# Side-chain swaps in a minibinder against an NlpC/P60 protein

The target was an NlpC/P60 domain-containing protein from Bacillales.

Target sequence: MKKWIASAAVASAMMLTPLQAFANIGDQTLRPGMTNNDVKQLQQLLKTKGYFTYSGSLTTYYGTYSTSAVKKFQKAKGLTADGIAGRGTFNALGVYNVNNTSMINYAKTLMGKPYKWGGTTPAGFDCSGFIYYVFQKSQGITLPRTTSLLYSNTGLKVSSPSKGDLVFFDTSSGRTGVSHVGIYIGNGQFIQASTSKGVTITDMDNSYWKPRYLGAKTL

Starting minibinder: MAKVNFSDPRDLYFLKEIKKIYEANGGRMTKAQYRAIRKIIREKPGDDAQQRQMLRVLDYVYENGLFPS

This is the structural model for those sequences.
Amino acid sequence: MKKWIASAAVASAMMLTPLQAFANIGDQTLRPGMTNNDVKQLQQLLKTKGYFTYSGSLTTYYGTYSTSAVKKFQKAKGLTADGIAGRGTFNALGVYNVNNTSMINYAKTLMGKPYKWGGTTPAGFDCSGFIYYVFQKSQGITLPRTTSLLYSNTGLKVSSPSKGDLVFFDTSSGRTGVSHVGIYIGNGQFIQASTSKGVTITDMDNSYWKPRYLGAKTL
Amino acid sequence: MAKVNFSDPRDLYFLKEIKKIYEANGGRMTKAQYRAIRKIIREKPGDDAQQRQMLRVLDYVYENGLFPS
């Protein structure tokens, strides 16, 4: 009996550890004393925003430098400066808790809606207006309104997109700078508000879109 | 300045939107009207990247005289 309980507890802990390796940052509250990869990602976010002043390498340990950085960030954002990275802190960092399945399903209900520069409703969307509407209506999340802010301030850069990630393009004829955004829906496809087709599903390998791809961000 | 290609559906879209503003502002492209239309585009709430593309097409149209009065 004691052997089985200990084995089940060890198995649960070991299974939980691999499962947390697949969890997005922001899915759990991070607090002083924790050690995990989400803590290292938090340190990287805070360092990028100028709040993490530790001179050594980033770590997986939520120590006093992480606590101080979180408090400074919280104070700057008008949050309770408790040094605990909860949902409010992650939202302010641009990291959100998204149900990707329900978000993507909602986005697909908008197929065929027209493109309209400046639009944020089904009467017409621009590219980031479509993103804004989908996340607001399906998830209750208010994202930044513009493609540039989504690219610079939202989520974490990833080397390959997963379902629900934002995918970014430069459609400015070889000039630098992000100019288009869509939602990756799996199987090499993304959903977007395009000027020619309105809300449509497009292949990442499309001859127009593939060379214009800039990268992806997970929320 | 990047070339504008009206066979590209994106540039064609922005041309059509500029034409609507041009017609609503008297259907003439004087220097004063060009500046007024440019201000309308810069002040419209919306996606920043699409604003830049609108301005690029407007500037091309003005510089090449494509919308005379």

Every structure and binding outcome here was predicted by computation, not measured.

## The N-terminal loop

The predicted affinity conferred by D8->E roughly equalled that of the starting design. The binder's D8, just before helix 1, only grazed target Y208, whereas the longer glutamate hydrogen-bonded to it and formed a salt bridge with target R212. Other contacts both came and went, which may have cancelled any benefit. The starting design remained the incumbent.

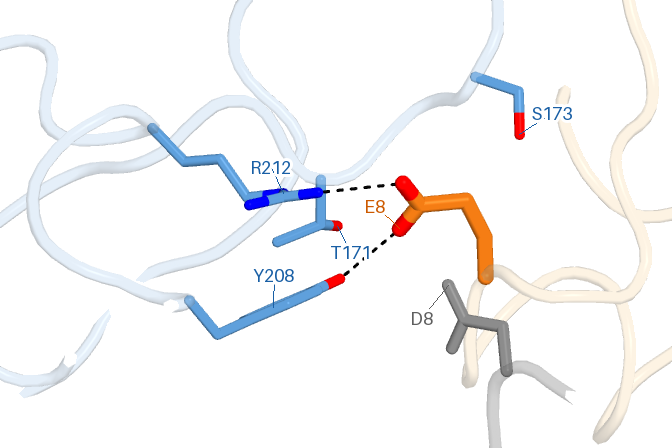
D8->E near target T171, S173, Y208 and R212, with the old side chain gray, the new one orange and target residues blue. The close-ups each come from a single predicted structure, whose polar contacts are dashed; the text counts only contacts that most of the models share.

Next came D8->W, and the verdict was a large predicted loss. The binder could no longer be placed reliably on the target, so there were no new contacts to inspect. Since glutamate had been tolerated, the bulky indole may have been too much for this spot.

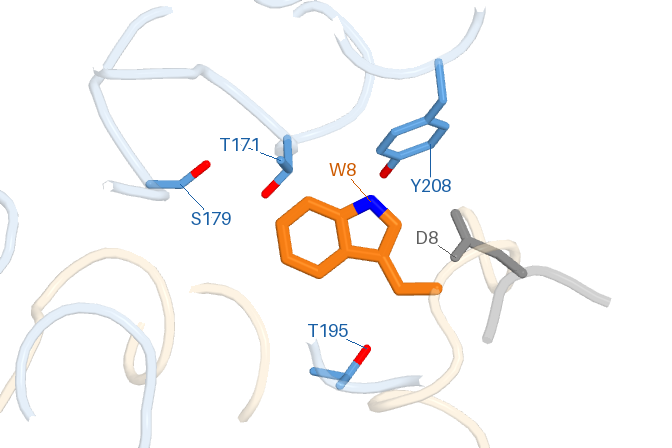
D8->W laid onto the earlier design's pose, with target T171, S179, T195 and Y208.

Against the incumbent, M1->Y likely tied on binding. Neither side chain at the binder's N-terminus stayed in touch with the target, so the ring apparently had nothing to contribute. Binder Q51 lost its contact with target W117 at no evident cost, and the swap was not kept.

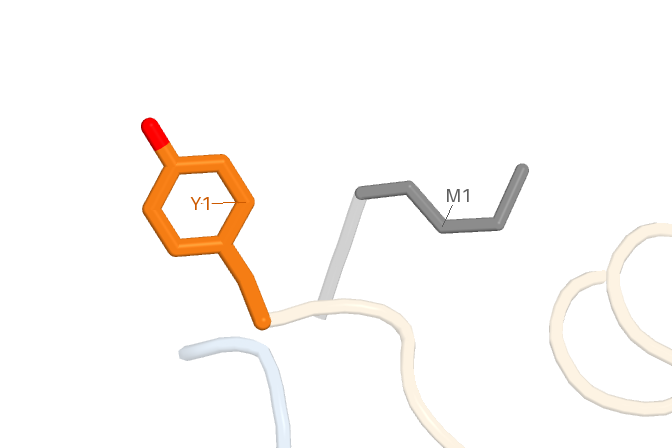
M1->Y with the old binder laid onto the new pose and no target residue near enough to draw.

## The loop after helix 2

Following K44->A, predicted binding was reduced. The binder's K44 lay against target W117, and alanine still touched that ring, while binder R10 traded contact with target Y208 for a hydrogen bond to the backbone of target S179. Lysine can offer an indole both a long hydrocarbon stem and a positive charge, so alanine probably made a poorer version of the same contact.

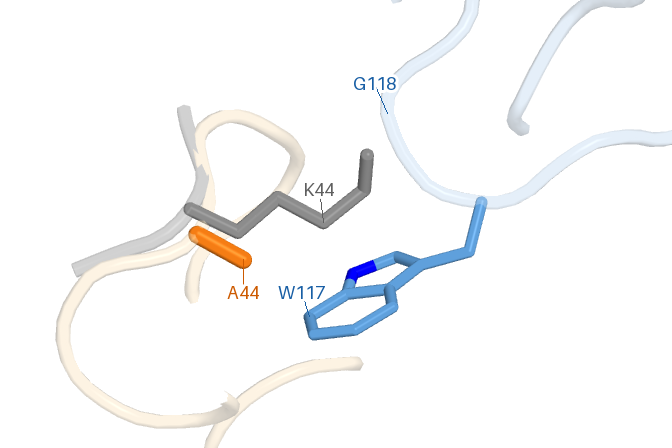
K44->A beside target W117 and G118.

The modelled affinity with K44->D trailed the incumbent's by a wide margin, and no dependable bound arrangement emerged. A short, negative side chain is a poor partner for the electron-rich face of target W117, which could explain why aspartate fared worse than alanine. The binder kept K44.

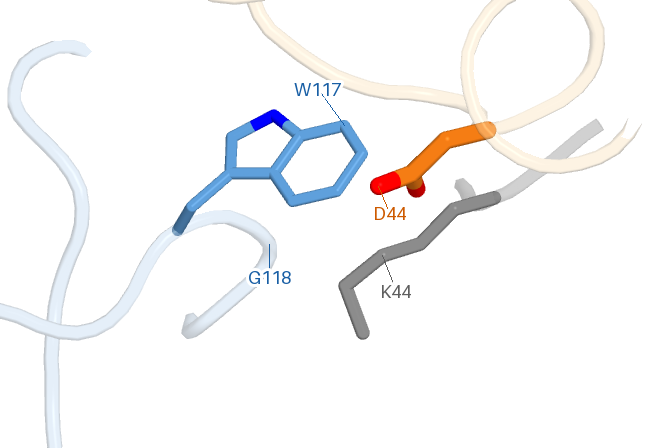
K44->D laid onto the earlier design's pose, beside target W117 and G118.

## The start of helix 1

For R10->D, the verdict was a predicted gain. The binder's arginine had hydrogen-bonded to target T171 and rested against T171, T195 and Y208. Aspartate gave up that packing but hydrogen-bonded to both threonines, and the backbone of binder K3 picked up a bond to target S173. A compact acceptor seemed to suit these hydroxyl-bearing loops better than a long cation did. This design became the incumbent.

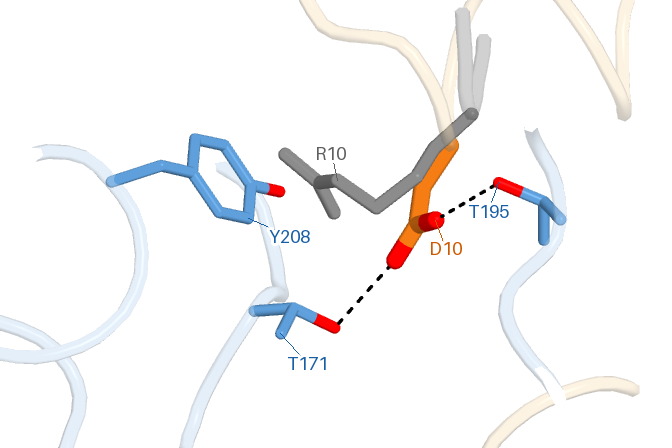
R10->D among target T171, T195 and Y208.

## Helices 2 and 3 and their connecting loop

Against the new incumbent, Q51->I likely lost heavily on binding. The binder's Q51, in helix 3, only brushed target W117, yet the isoleucine variant had no trustworthy placement on the target. So light a contact did not explain so large a loss.

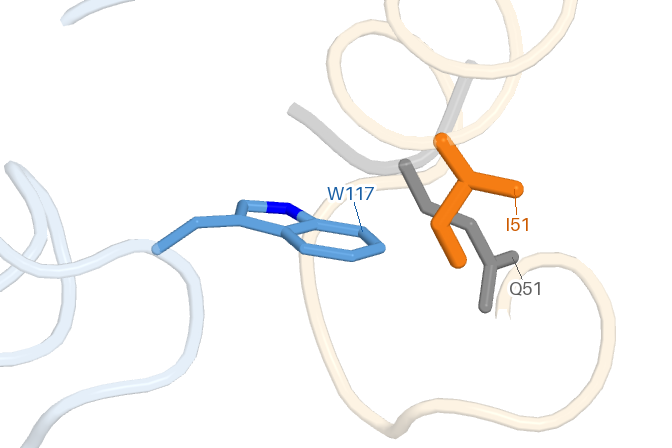
Q51->I next to target W117.

Following D47->H, computed binding fell sharply. From the binder's connecting loop, D47 had hydrogen-bonded to target S128 and T147, including the T147 backbone, and used its own backbone to bond with target D126. Histidine removed the like-charge pairing with D126 but gave no credible complex. The larger ring probably could not reproduce the carboxylate's network.

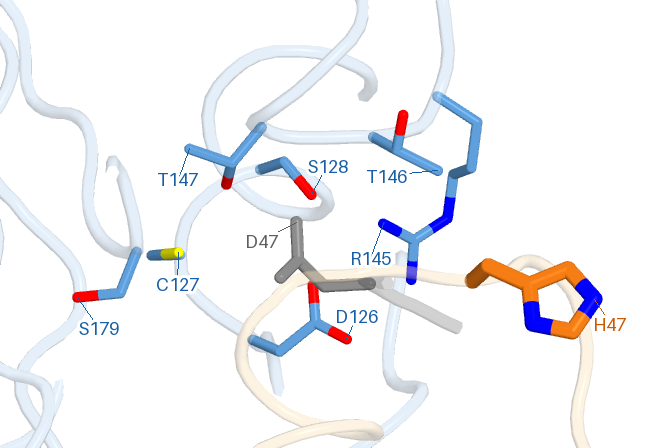
D47->H laid onto the earlier design's pose, with target residues including D126, S128 and T147.

The affinity expected from I41->F fell short of the incumbent's. Both side chains, in binder helix 2, leaned on target W117, and binder F14 now joined in. However, hydrogen bonds from binder K3 and D11 to target S173 disappeared, as did one from binder D8 to target Y208. The added bulk may have nudged the binder's N-terminal region away from those partners. None of these swaps was kept.

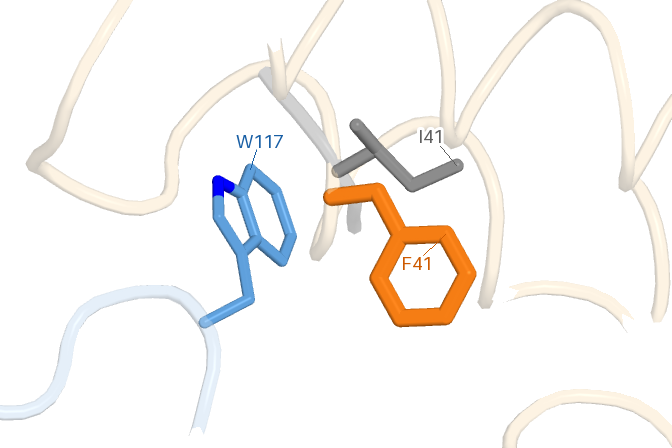
I41->F against target W117.

## The approach to helix 1

The verdict on D8->N was a gain in modelled binding. In the incumbent, binder D8 had come to rest on target Y208, hydrogen-bonding to it and forming a salt bridge with target R212. Asparagine instead bonded to target S173 and the backbone of T171. Binder F14 also gained contact with target W117, while binder K3 let go of target S173.

An amide can donate hydrogen bonds as well as accept them, and it removes a negative charge close to the binder's own D10 and D11. Either feature could have outweighed the lost salt bridge. The swap was carried forward alongside R10->D.

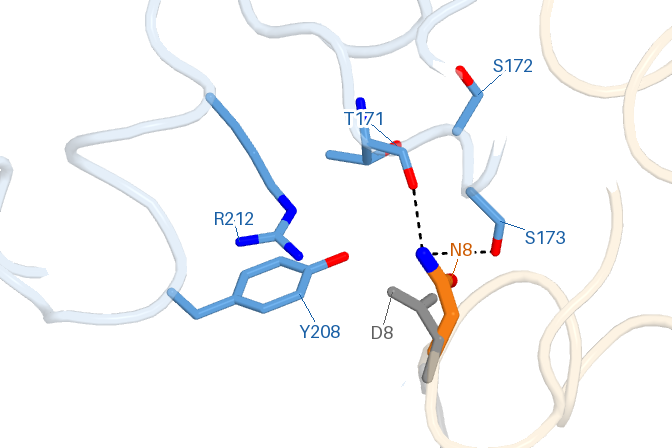
D8->N with target T171, S172, S173, Y208 and R212.

## Along helices 1 and 3

Against that incumbent, M54->F likely won on binding. Both residues, in binder helix 3, sat against target W117, but a flat, rigid ring plausibly matched the indole better than flexible methionine did. Elsewhere, binder D47 settled against target D126, and binder R56 lost a hydrogen bond to target T176. F54 joined N8 and D10 in the incumbent.

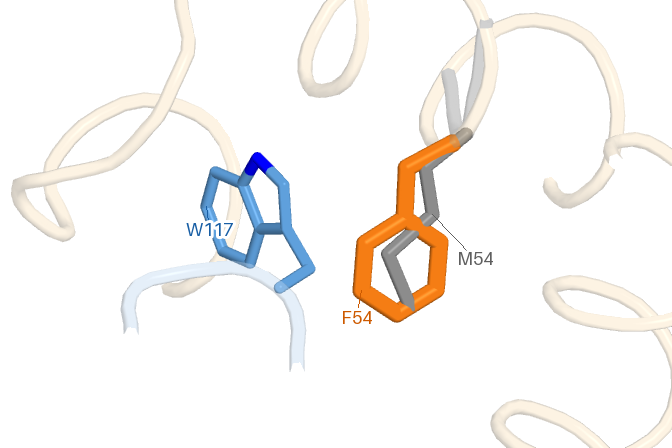
M54->F against target W117.

Following F14->V, predicted binding weakened. Phenylalanine had reached from binder helix 1 to target W117, whereas valine made no lasting contact, presumably because it was too short. Binder Q50 also exchanged its bond to the backbone of target S179 for packing against target Y115. F14 stayed.

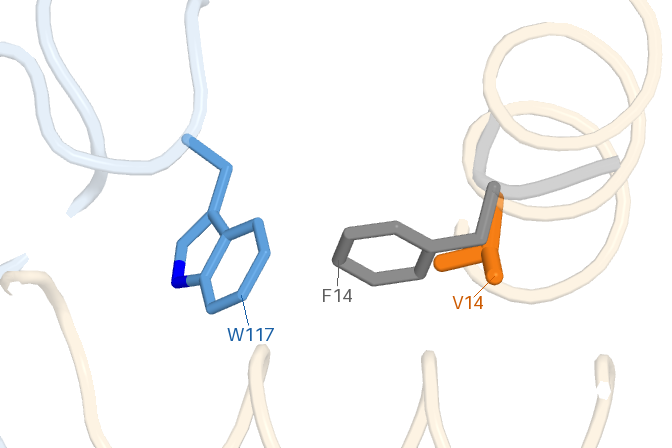
F14->V near target W117.

The computed affinity with E23->L about matched the incumbent's. Farther along binder helix 1, neither glutamate nor leucine engaged the target consistently, and no other contacts changed. Extra hydrophobic surface without a partner appeared to buy nothing, and the incumbent stood.

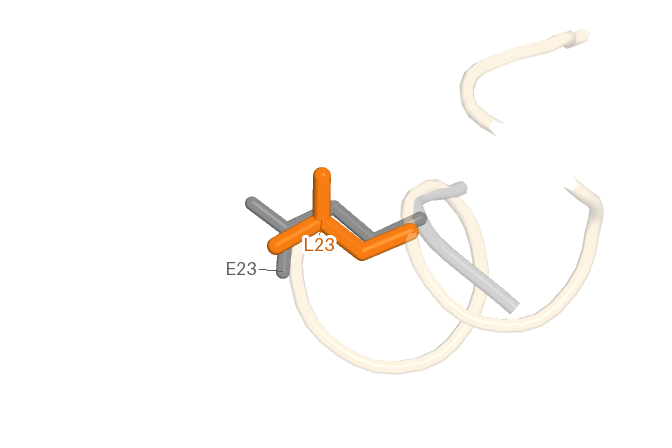
E23->L, with no target residue close enough to show.

Q51->I was tried again, now with N8 and F54 present, and the verdict was a large predicted loss. This time binder Q51 had been nestled against target W117, and isoleucine failed to hold that contact. Binder D47 lost its backbone bond to W117 and its packing against target D126, and binder D48 lost its bond to the backbone of target S148. A new contact between binder Y13 and target W117 did not compensate. A beta-branched residue early in helix 3 may have disturbed the preceding loop, which would fit both designs carrying this swap.

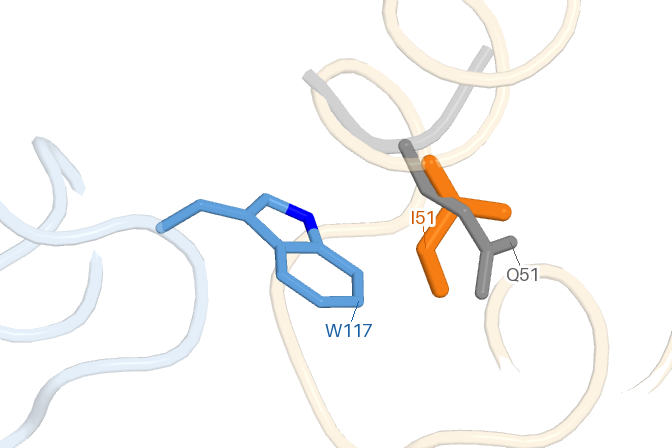
Q51->I beside target W117.

## The loop before helix 3

Against the incumbent, D47->V likely lost a great deal of binding. The binder's aspartate had hydrogen-bonded to target W117, D126, S128 and T147, while valine merely skimmed target T146. Binder K44 came off W117 and binder D48 lost its bonds to target S148, although binder Y13 gained packing against W117. Together with the histidine result, this suggested that a small polar acceptor here anchored the whole loop. The swap was discarded.

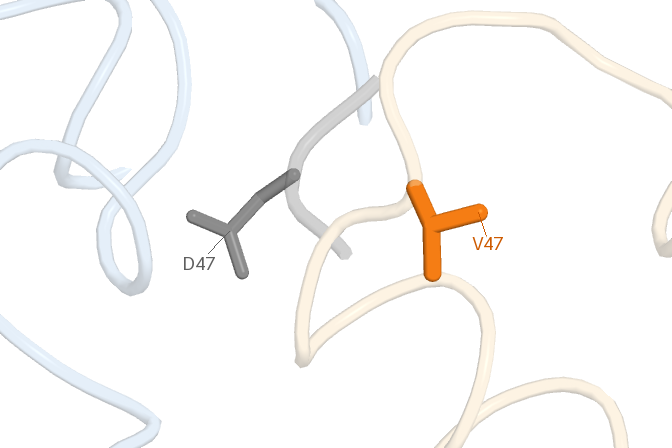
D47->V with the old binder laid onto the new pose and no target residue within drawing range.

## The interface as a whole

The best design was D8->N + R10->D + M54->F. It was predicted to bind far better than the starting design, with a confidently modelled interface.

Final sequence: MAKVNFSNPDDLYFLKEIKKIYEANGGRMTKAQYRAIRKIIREKPGDDAQQRQFLRVLDYVYENGLFPS

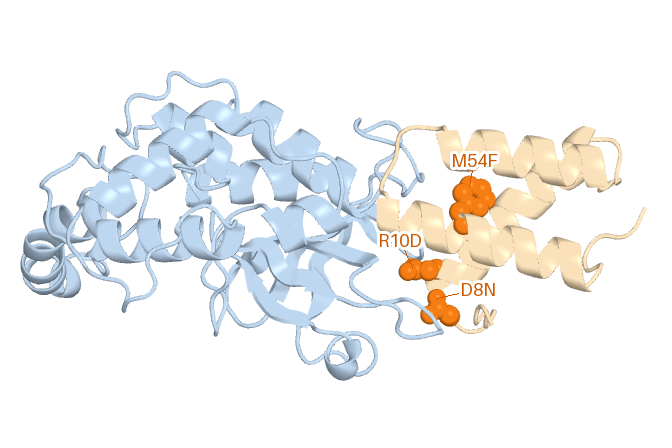
The whole final complex, with the target pale blue, the binder pale orange and the side chains that differ from the start as orange spheres.

The predictions favored a binder that surrounded target W117, with phenylalanines at binder positions 14 and 54, lysine at 44 and glutamine at 51. Aromatic bulk did not help everywhere, since isoleucine was preferred at 41. They also favored keeping binder D47 bonded to target S128 and T147, despite the nearby charge of target D126. Binder Y13, D48 and Q50 supplied further hydrogen bonds but were never swapped, so their importance went untested.

Facing target T171, S173 and T195, the models preferred short polar side chains, with asparagine at binder position 8 and aspartate at 10. The swaps to avoid, on these predictions, were tryptophan at 8, valine at 14, phenylalanine at 41, alanine or aspartate at 44, histidine or valine at 47, and isoleucine at 51.